The target is the leucine-rich repeat-containing protein 20-like from Comatulida.

Target sequence: MAAEVANVVNRCESGKESWSLDLSNCGLKSVPDAIFHLMRNTTVLTCDMSGNQLQKLPAKLAIQFCDMSEFNASGNRLNALPDEFGNLAMLTYLNLSKNRFVKVPEAVYNMVSVTHLDLCNNQLNELDAGKLREMKSLKVINLKNNPLTSENCHQLINFCGIEVKTSHHEVD

Starting binder sequence: SPDDPNLTPAERAEARREYQGMLVRIYEHVKREVDEEGFILPKKDLKALLRLARSVRADIAPEHHAAVDALIGKIERHLA

Here is the predicted structure of the unmutated complex.
Amino acid sequence: MAAEVANVVNRCESGKESWSLDLSNCGLKSVPDAIFHLMRNTTVLTCDMSGNQLQKLPAKLAIQFCDMSEFNASGNRLNALPDEFGNLAMLTYLNLSKNRFVKVPEAVYNMVSVTHLDLCNNQLNELDAGKLREMKSLKVINLKNNPLTSENCHQLINFCGIEVKTSHHEVD
Amino acid sequence: SPDDPNLTPAERAEARREYQGMLVRIYEHVKREVDEEGFILPKKDLKALLRLARSVRADIAPEHHAAVDALIGKIERHLA
Repeated sequence: MAAEVANVVNRCESGKESWSLDLSNCGLKSVPDAIFHLMRNTTVLTCDMSGNQLQKLPAKLAIQFCDMSEFNASGNRLNALPDEFGNLAMLTYLNLSKNRFVKVPEAVYNMVSVTHLDLCNNQLNELDAGKLREMKSLKVINLKNNPLTSENCHQLINFCGIEVKTSHHEVD
Repeated sequence: SPDDPNLTPAERAEARREYQGMLVRIYEHVKREVDEEGFILPKKDLKALLRLARSVRADIAPEHHAAVDALIGKIERHLA
């Protein structure tokens, strides 16, 4: 409760040594400006902000940590992603599960290197199957526990070299 | 960064203003936690806040030095 910023300082200092910023389960309601100051001269290859109460992510996160290969924001209150996240050229693993997305964020379709995308346990009621198919690096997408339309579920059957995970009742 | 050699003078000036704004917001966040919770924070947490406040002090513009120095002094008094 009272140690939120202090905990962030300690997590950032540990992340300088490992190139892995772990801000998971820190009770965050917003991304604190302190991380951008503390990590200004540091390469961040993995960033974990899971299990917080974040309603939005600042574009600066993608701009400053542009070398991230893994980003985990699962278990927050997100319903959008800044367009700048689409420019994360090295990002291979993206976890946006257990959030409040109604649509796949447009930035996701622009991620050229993403191989594993977790969007399970959201409120997705549609997606652009054509744009998903054009994500050349994508190998696995988890869409379980989303209220996808019957048309979207049908479009995702035998989806051209991409492993698509959906709920059984949504497929059947 | 403000130090990027490819920035125009206008872009560099804007980057400096944005950075200073960020430092002020960090100061305000630390001050709020210390003012509200400083008397019950564990020493390890007070020391972490002190490191952050000193880091901000090193880079913040001179017009903010008195405010940041007052915050540092308050944290030090809680640690005493």

All structures and binding changes here are computational predictions, not experimental observations.

The first mutant changes the binder's Met22 to Leu, Ile26 to Glu and Asp59 to Glu. Met22 rests against target Asp33, Phe36 and His37, Ile26 against target Asp33, Ala34 and His37, and Asp59 forms a salt bridge with target Arg40. Computed binding goes down sharply. The bridge survives, but neither Leu22 nor Glu26 reaches His37, and Glu26 puts a negative charge beside target Asp33. Repulsion and lost packing are the likely costs.

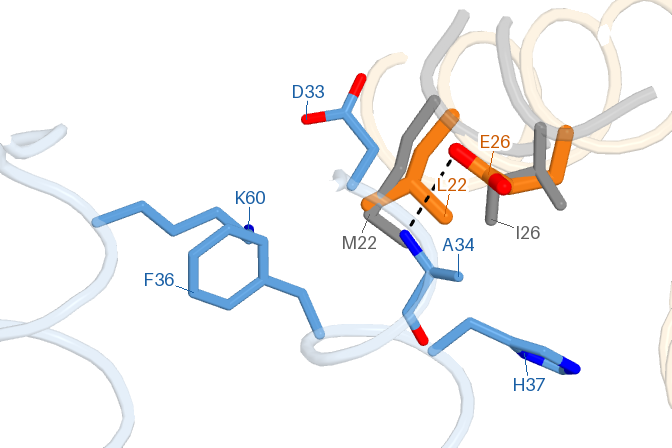
Ile26 to Glu and Met22 to Leu near target Asp33, Ala34, Phe36 and His37, with old side chains gray, new ones orange and target residues blue. Dashes in these pictures mark polar contacts in a single prediction; the description keeps to bonds found in a majority of the models.

Again from the starting binder, His29 goes to Ala, Glu37 to Asp and Glu63 to Gln. His29 lies against target Val5, Glu37 grazes target Ala2, and Glu63 has no steady contact. The modelled interface improves, and this becomes the current lead. Ala29 only brushes Val5, Asp37 settles against Ala2, and binder Glu33 gains a hydrogen bond to the backbone of target Ala6. Smaller neighbours may let Glu33 seat better, though no substitution is tested alone.

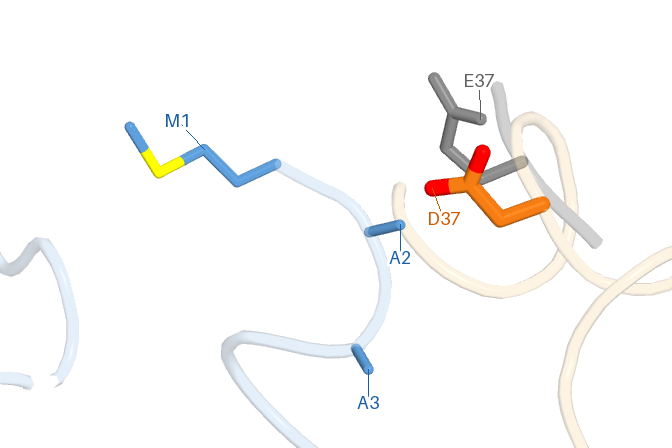
Glu37 to Asp beside target Met1, Ala2 and Ala3.

Next come Glu33 to Tyr, Leu41 to Phe and Val56 to Arg. Binder Glu33 hydrogen-bonds to the backbone of target Glu4, Val5 and Ala6, Leu41 covers target Ala3, and Val56 skims target His37. The mutant badly underperforms in silico, with no reliable bound structure. Those backbone groups begin a target helix, where exposed amides suit a carboxylate, and tyrosine probably cannot fill that role.

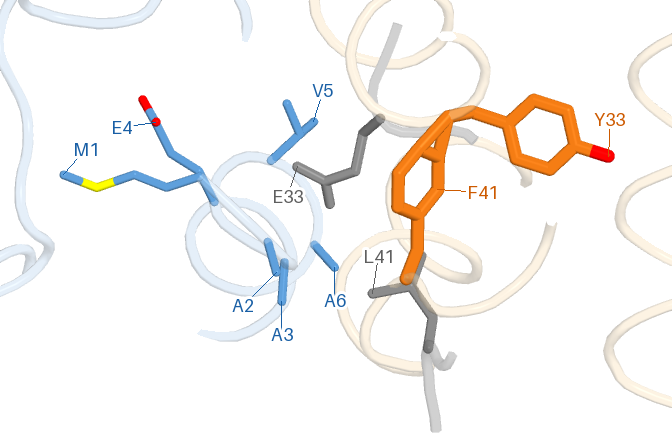
Glu33 to Tyr and Leu41 to Phe, overlaid on the earlier design's pose by target Met1 through Ala6.

Another mutant combines Tyr19 to Gln, Phe39 to Pro, Pro62 to Glu and Ala67 to Glu. Only Tyr19 steadily touches the target, hydrogen-bonding to its His37. Computed binding goes up, and all four substitutions join the current lead. None of the new residues makes a steady contact, so the interface does not explain the gain; an effect on the binder's own fold is possible.

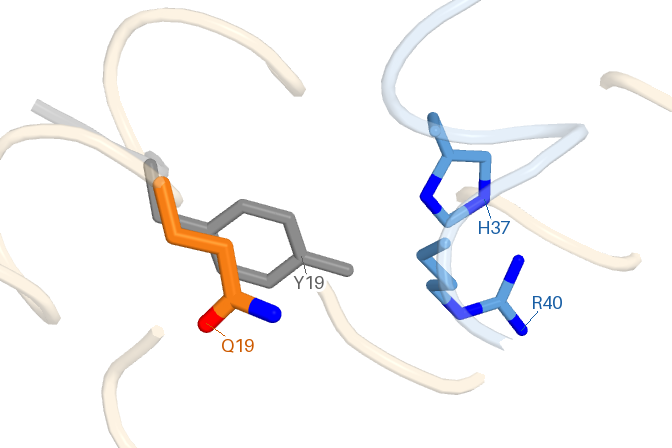
Tyr19 to Gln near target His37 and Arg40.

Glu33 to Ser, Arg51 to Ala and Leu52 to Val follow. Glu33 caps the target helix, Arg51 hydrogen-bonds to target Asn10 and pairs with target Glu13, and Leu52 sits on target Val9 and Leu38. The modelled interface deteriorates severely. Val52 keeps both partners, but Ser33 touches only target Ala2 and Ala51 has none, so the missing polar bonds probably matter most.

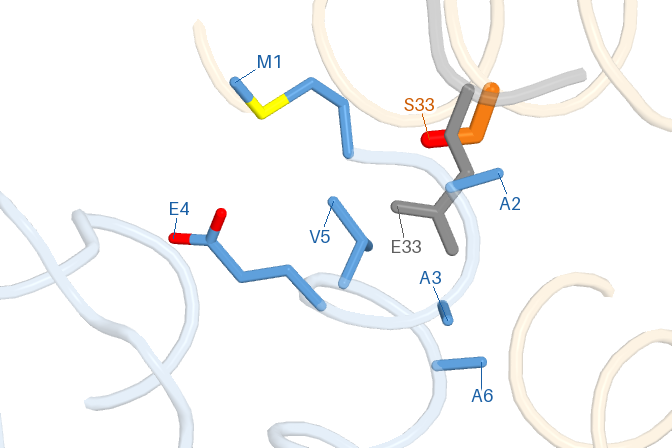
Glu33 to Ser beside target Met1 through Ala6.

In the binder's second helix, Asp45 goes to Trp, Ala48 to Phe and Val56 to Thr. Asp45 and Ala48 lie on target Ala6, Ala48 also meets target Val9, and Val56 grazes target His37. Computed binding drops steeply, and no dependable complex emerges. Two aromatic rings may not fit where the helices approach so closely.

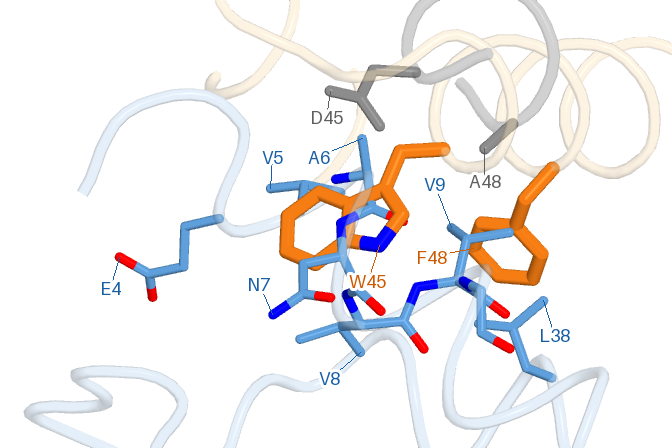
Asp45 to Trp and Ala48 to Phe, overlaid on the earlier design's pose near target Ala6, Val9 and Asn10.

Leu41 to Ile, Ser55 to Asn and Val56 to Ile replace the residues covering target Ala3, hydrogen-bonding to target His37 and brushing that histidine, respectively. This mutant underperforms in silico by a wide margin. Asn55 bonds to both His37 and target Arg40, but Ile41 shifts to target Ala2 and binder Glu33 loses its bond to target Ala6. A disturbed cap may outweigh the added bond.

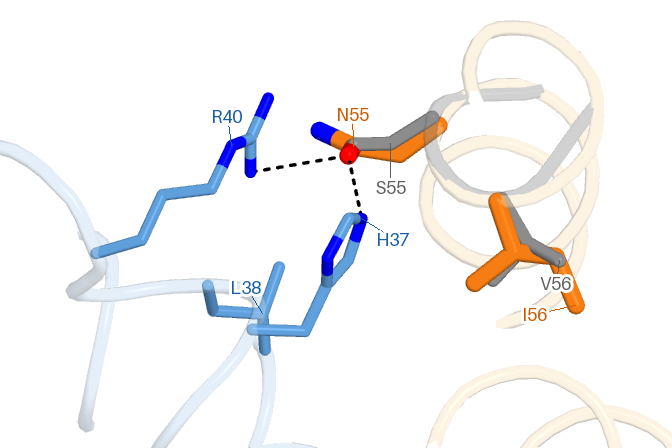
Ser55 to Asn and Val56 to Ile near target His37, Leu38 and Arg40.

Glu33 to Met, Asp37 to Phe and Leu52 to Phe alter the binder's helix cap, a light contact with target Ala2 and Ala3, and the packing on target Val9 and Leu38. Computed binding falls a long way, leaving the binder's placement uncertain. Methionine is a poor partner for backbone amides, and the rings may add crowding.

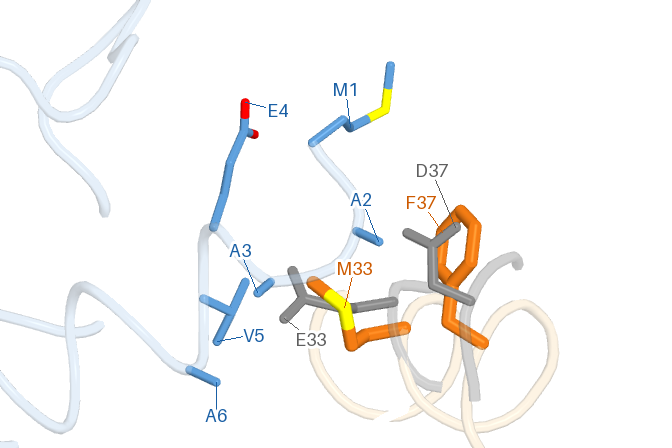
Glu33 to Met and Asp37 to Phe beside target Met1 through Ala6.

The next mutant has Asp45 to Asn, Glu67 to Ala and Lys74 to Ser. Asp45 touches target Ala6, while the other two, in the binder's third helix, have no steady target contact. The modelled interface deteriorates greatly. Asn45 still touches Ala6, so the contacts offer no explanation.

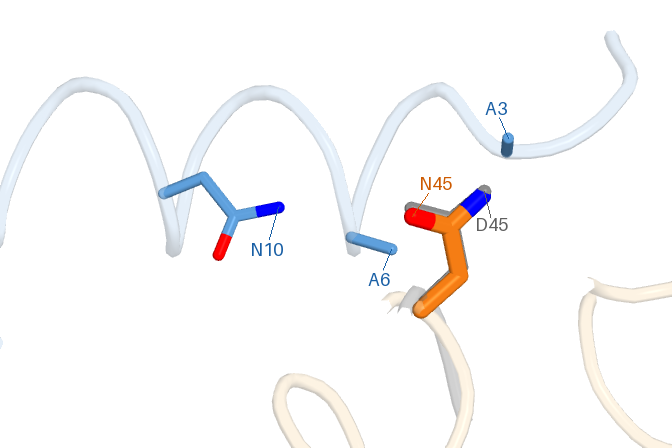
Asp45 to Asn near target Ala3, Ala6 and Asn10.

Leu23 to Pro, Leu41 to Gln and Arg51 to Leu change residues that engage target His37, Ala3, and the Asn10 and Glu13 pair, respectively. Computed binding goes far down. Pro23 and Gln41 lose their partners, and Leu51 merely leans on Glu13. Proline may also distort the binder's first helix.

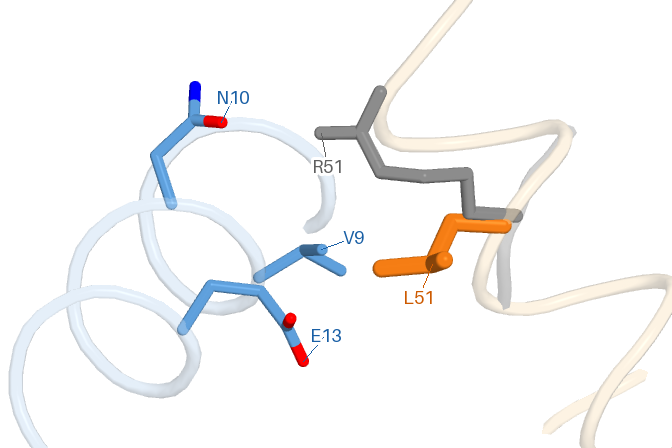
Arg51 to Leu near target Val9, Asn10 and Glu13.

Glu18 to Leu, Glu33 to Gln, Asp37 to Ser and Leu49 to Phe come together. Glu18 has no steady contact, Glu33 caps the target helix, Asp37 brushes target Ala2 and Ala3, and Leu49 covers target Val5 and Ala6. In silico, the mutant underperforms heavily. Gln33 and Ser37 disengage, and Phe49 keeps only Val5. Since glutamine is nearly glutamate's shape, the cap may need the charge.

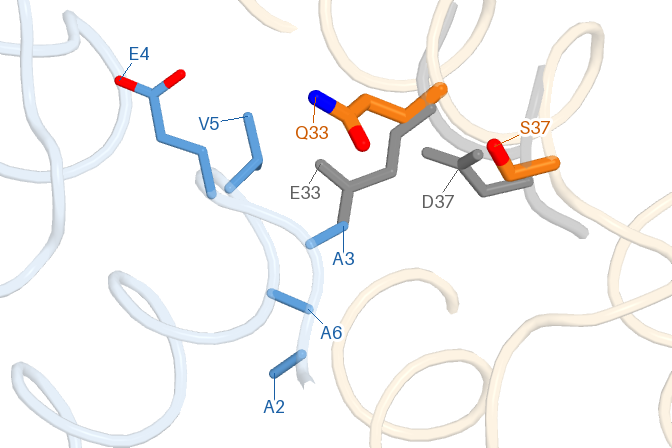
Glu33 to Gln and Asp37 to Ser beside target Ala2 through Ala6.

Of the binder residues changed by Asp3 to Asn, Asp37 to Asn, Ile40 to Arg and Glu67 to Lys, only Asp37 reaches the target, grazing its Ala2 and Ala3. Computed binding stays about level, and the current lead is kept. None of the replacements makes a steady contact, suggesting that Asp37's light touch is dispensable.

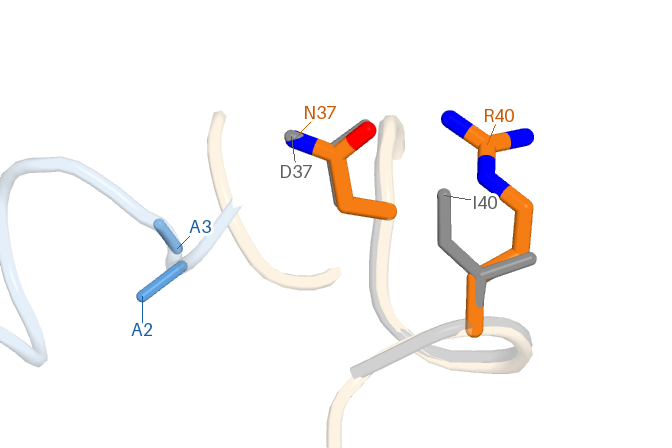
Asp37 to Asn and Ile40 to Arg near target Ala2 and Ala3.

Lys44 to Tyr, Leu49 to Phe and Asp59 to Ala affect a glancing contact with target Asn10, the packing on target Val5 and Ala6, and the salt bridge to target Arg40. The modelled interface deteriorates drastically, with no trustworthy docking. Alanine cannot form the bridge, and Phe49 may be too bulky.

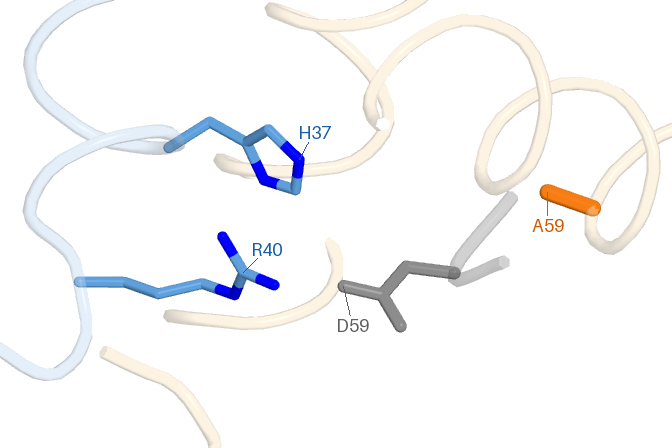
Asp59 to Ala, overlaid on the earlier design's pose by target His37 and Arg40.

Another set is Val30 to Leu, Glu33 to Asp, Leu41 to Gly and Leu52 to Asp. Val30 skims target Val5, Glu33 supplies the cap, Leu41 covers target Ala3, and Leu52 meets target Val9 and Leu38. Computed binding plunges, and the complex cannot be placed with confidence. Asp33 may be too short, while Asp52 would bring charge onto a hydrophobic patch.

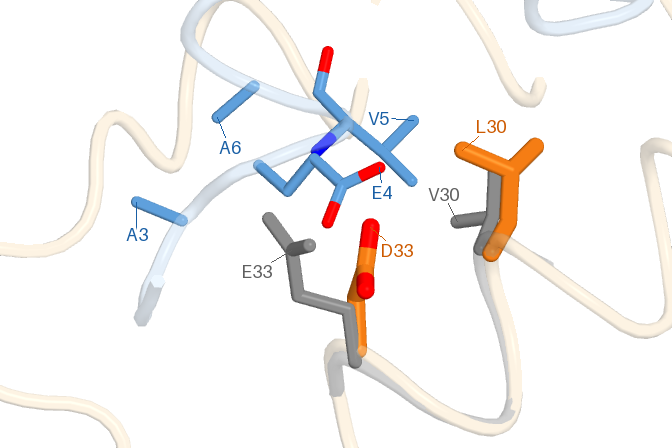
Glu33 to Asp and Val30 to Leu, overlaid on the earlier design's pose by target Ala3 through Ala6.

Arg25 to Gln, Glu33 to Trp, Leu52 to Trp and Ser55 to Glu replace the binder's salt bridge to target Asp33, its cap, its packing on target Val9 and Leu38, and its hydrogen bond to target His37. The mutant greatly underperforms in silico and lacks a convincing bound arrangement. Lost charge pairing and excess bulk could both contribute.

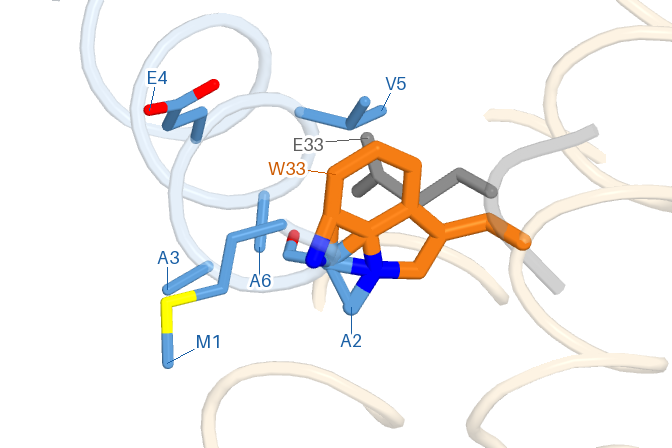
Glu33 to Trp beside target Met1 through Ala6.

Leu23 to Phe, Ile26 to Pro, Asp37 to Phe and Asp59 to Gln are tried together. Leu23 and Ile26 press on target His37, Ile26 also on target Asp33 and Ala34; Asp37 grazes target Ala2 and Ala3, and Asp59 pairs with target Arg40. Computed binding goes down steeply, with no reliable structure. Proline probably disrupts the binder's helix, and glutamine lacks the bridging charge.

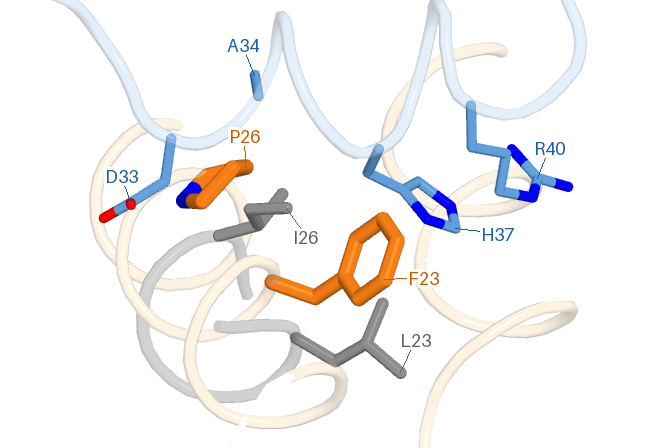
Ile26 to Pro and Leu23 to Phe, overlaid on the earlier design's pose by target Asp33, Ala34, His37 and Arg40.

Asp3 to Asn and Gly21 to Ala, both without steady target contacts, accompany Asp59 to Glu at the bridge to target Arg40. The modelled interface holds steady, and the current lead stays. Glu59 keeps the bridge, which suggests that the first mutant's loss came from positions 22 or 26.

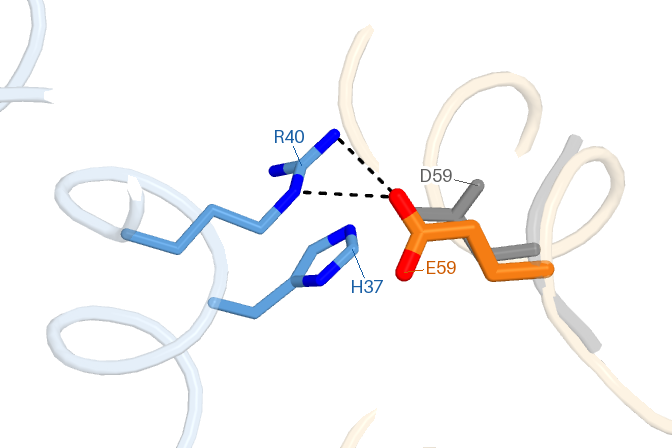
Asp59 to Glu near target His37 and Arg40.

Ile26 to Val, Val30 to Tyr, Asp37 to Phe and Leu49 to Phe form another mutant. Ile26 lies on target Asp33, Ala34 and His37, Val30 and Asp37 graze the start of the target chain, and Leu49 covers target Val5 and Ala6. Computed binding falls sharply. Val26 misses His37, Tyr30 and Phe37 find no steady partner, and Phe49 extends to target Ala2. Binder Glu33 loses its bonds to target Glu4 and Val5, perhaps displaced by the rings.

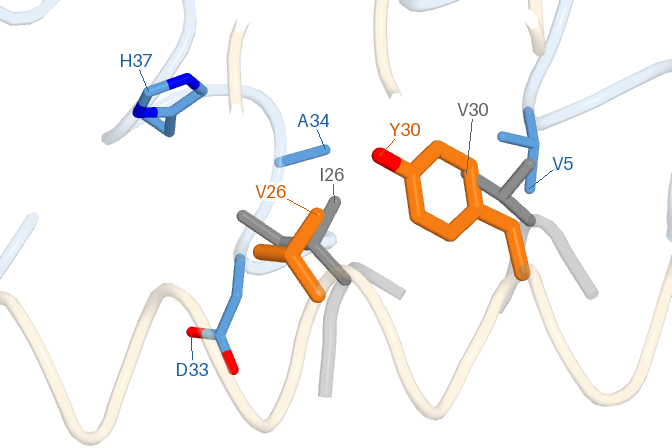
Ile26 to Val and Val30 to Tyr near target Val5, Asp33, Ala34 and His37.

The best design outperforms the start in silico and has a confidently predicted interface. It carries Tyr19 to Gln, His29 to Ala, Glu37 to Asp, Phe39 to Pro, Pro62 to Glu, Glu63 to Gln and Ala67 to Glu.

Final binder sequence: SPDDPNLTPAERAEARREQQGMLVRIYEAVKREVDEDGPILPKKDLKALLRLARSVRADIAEQHHAEVDALIGKIERHLA

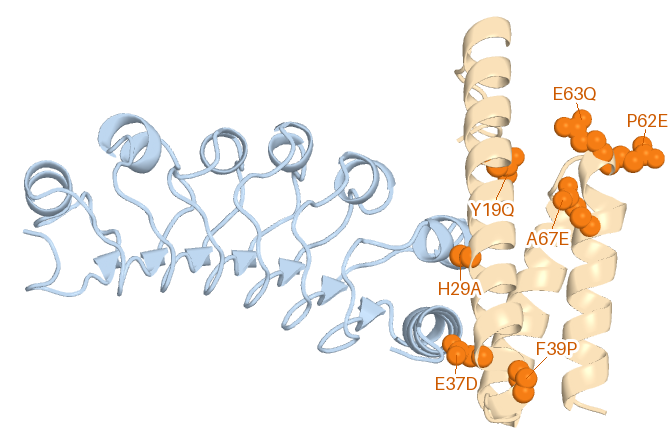
The final complex, with the target pale blue, the binder pale orange and side chains that differ from the start as orange spheres.

The predictions favor a binder with glutamate at position 33, capping the target backbone from Glu4 to Ala6. Every mutant replacing it fares far worse, although each has other substitutions too. They also favor aliphatic packing: binder Leu41 on target Ala3, Ala48 and Leu49 around target Val5, Ala6 and Val9, Leu52 on target Val9 and Leu38, and Met22, Leu23 and Ile26 around target His37. At the edges, the preferred pairs are binder Arg25 with target Asp33, Arg51 with target Asn10 and Glu13, Ser55 with target His37, and either acid at 59 with target Arg40. Binder Asp45 is worth keeping, for reasons that remain unclear. The predictions disfavor aromatic bulk near the cap or between the packed helices, proline within the contacting helices, and acids facing target Asp33 or the hydrophobic patch.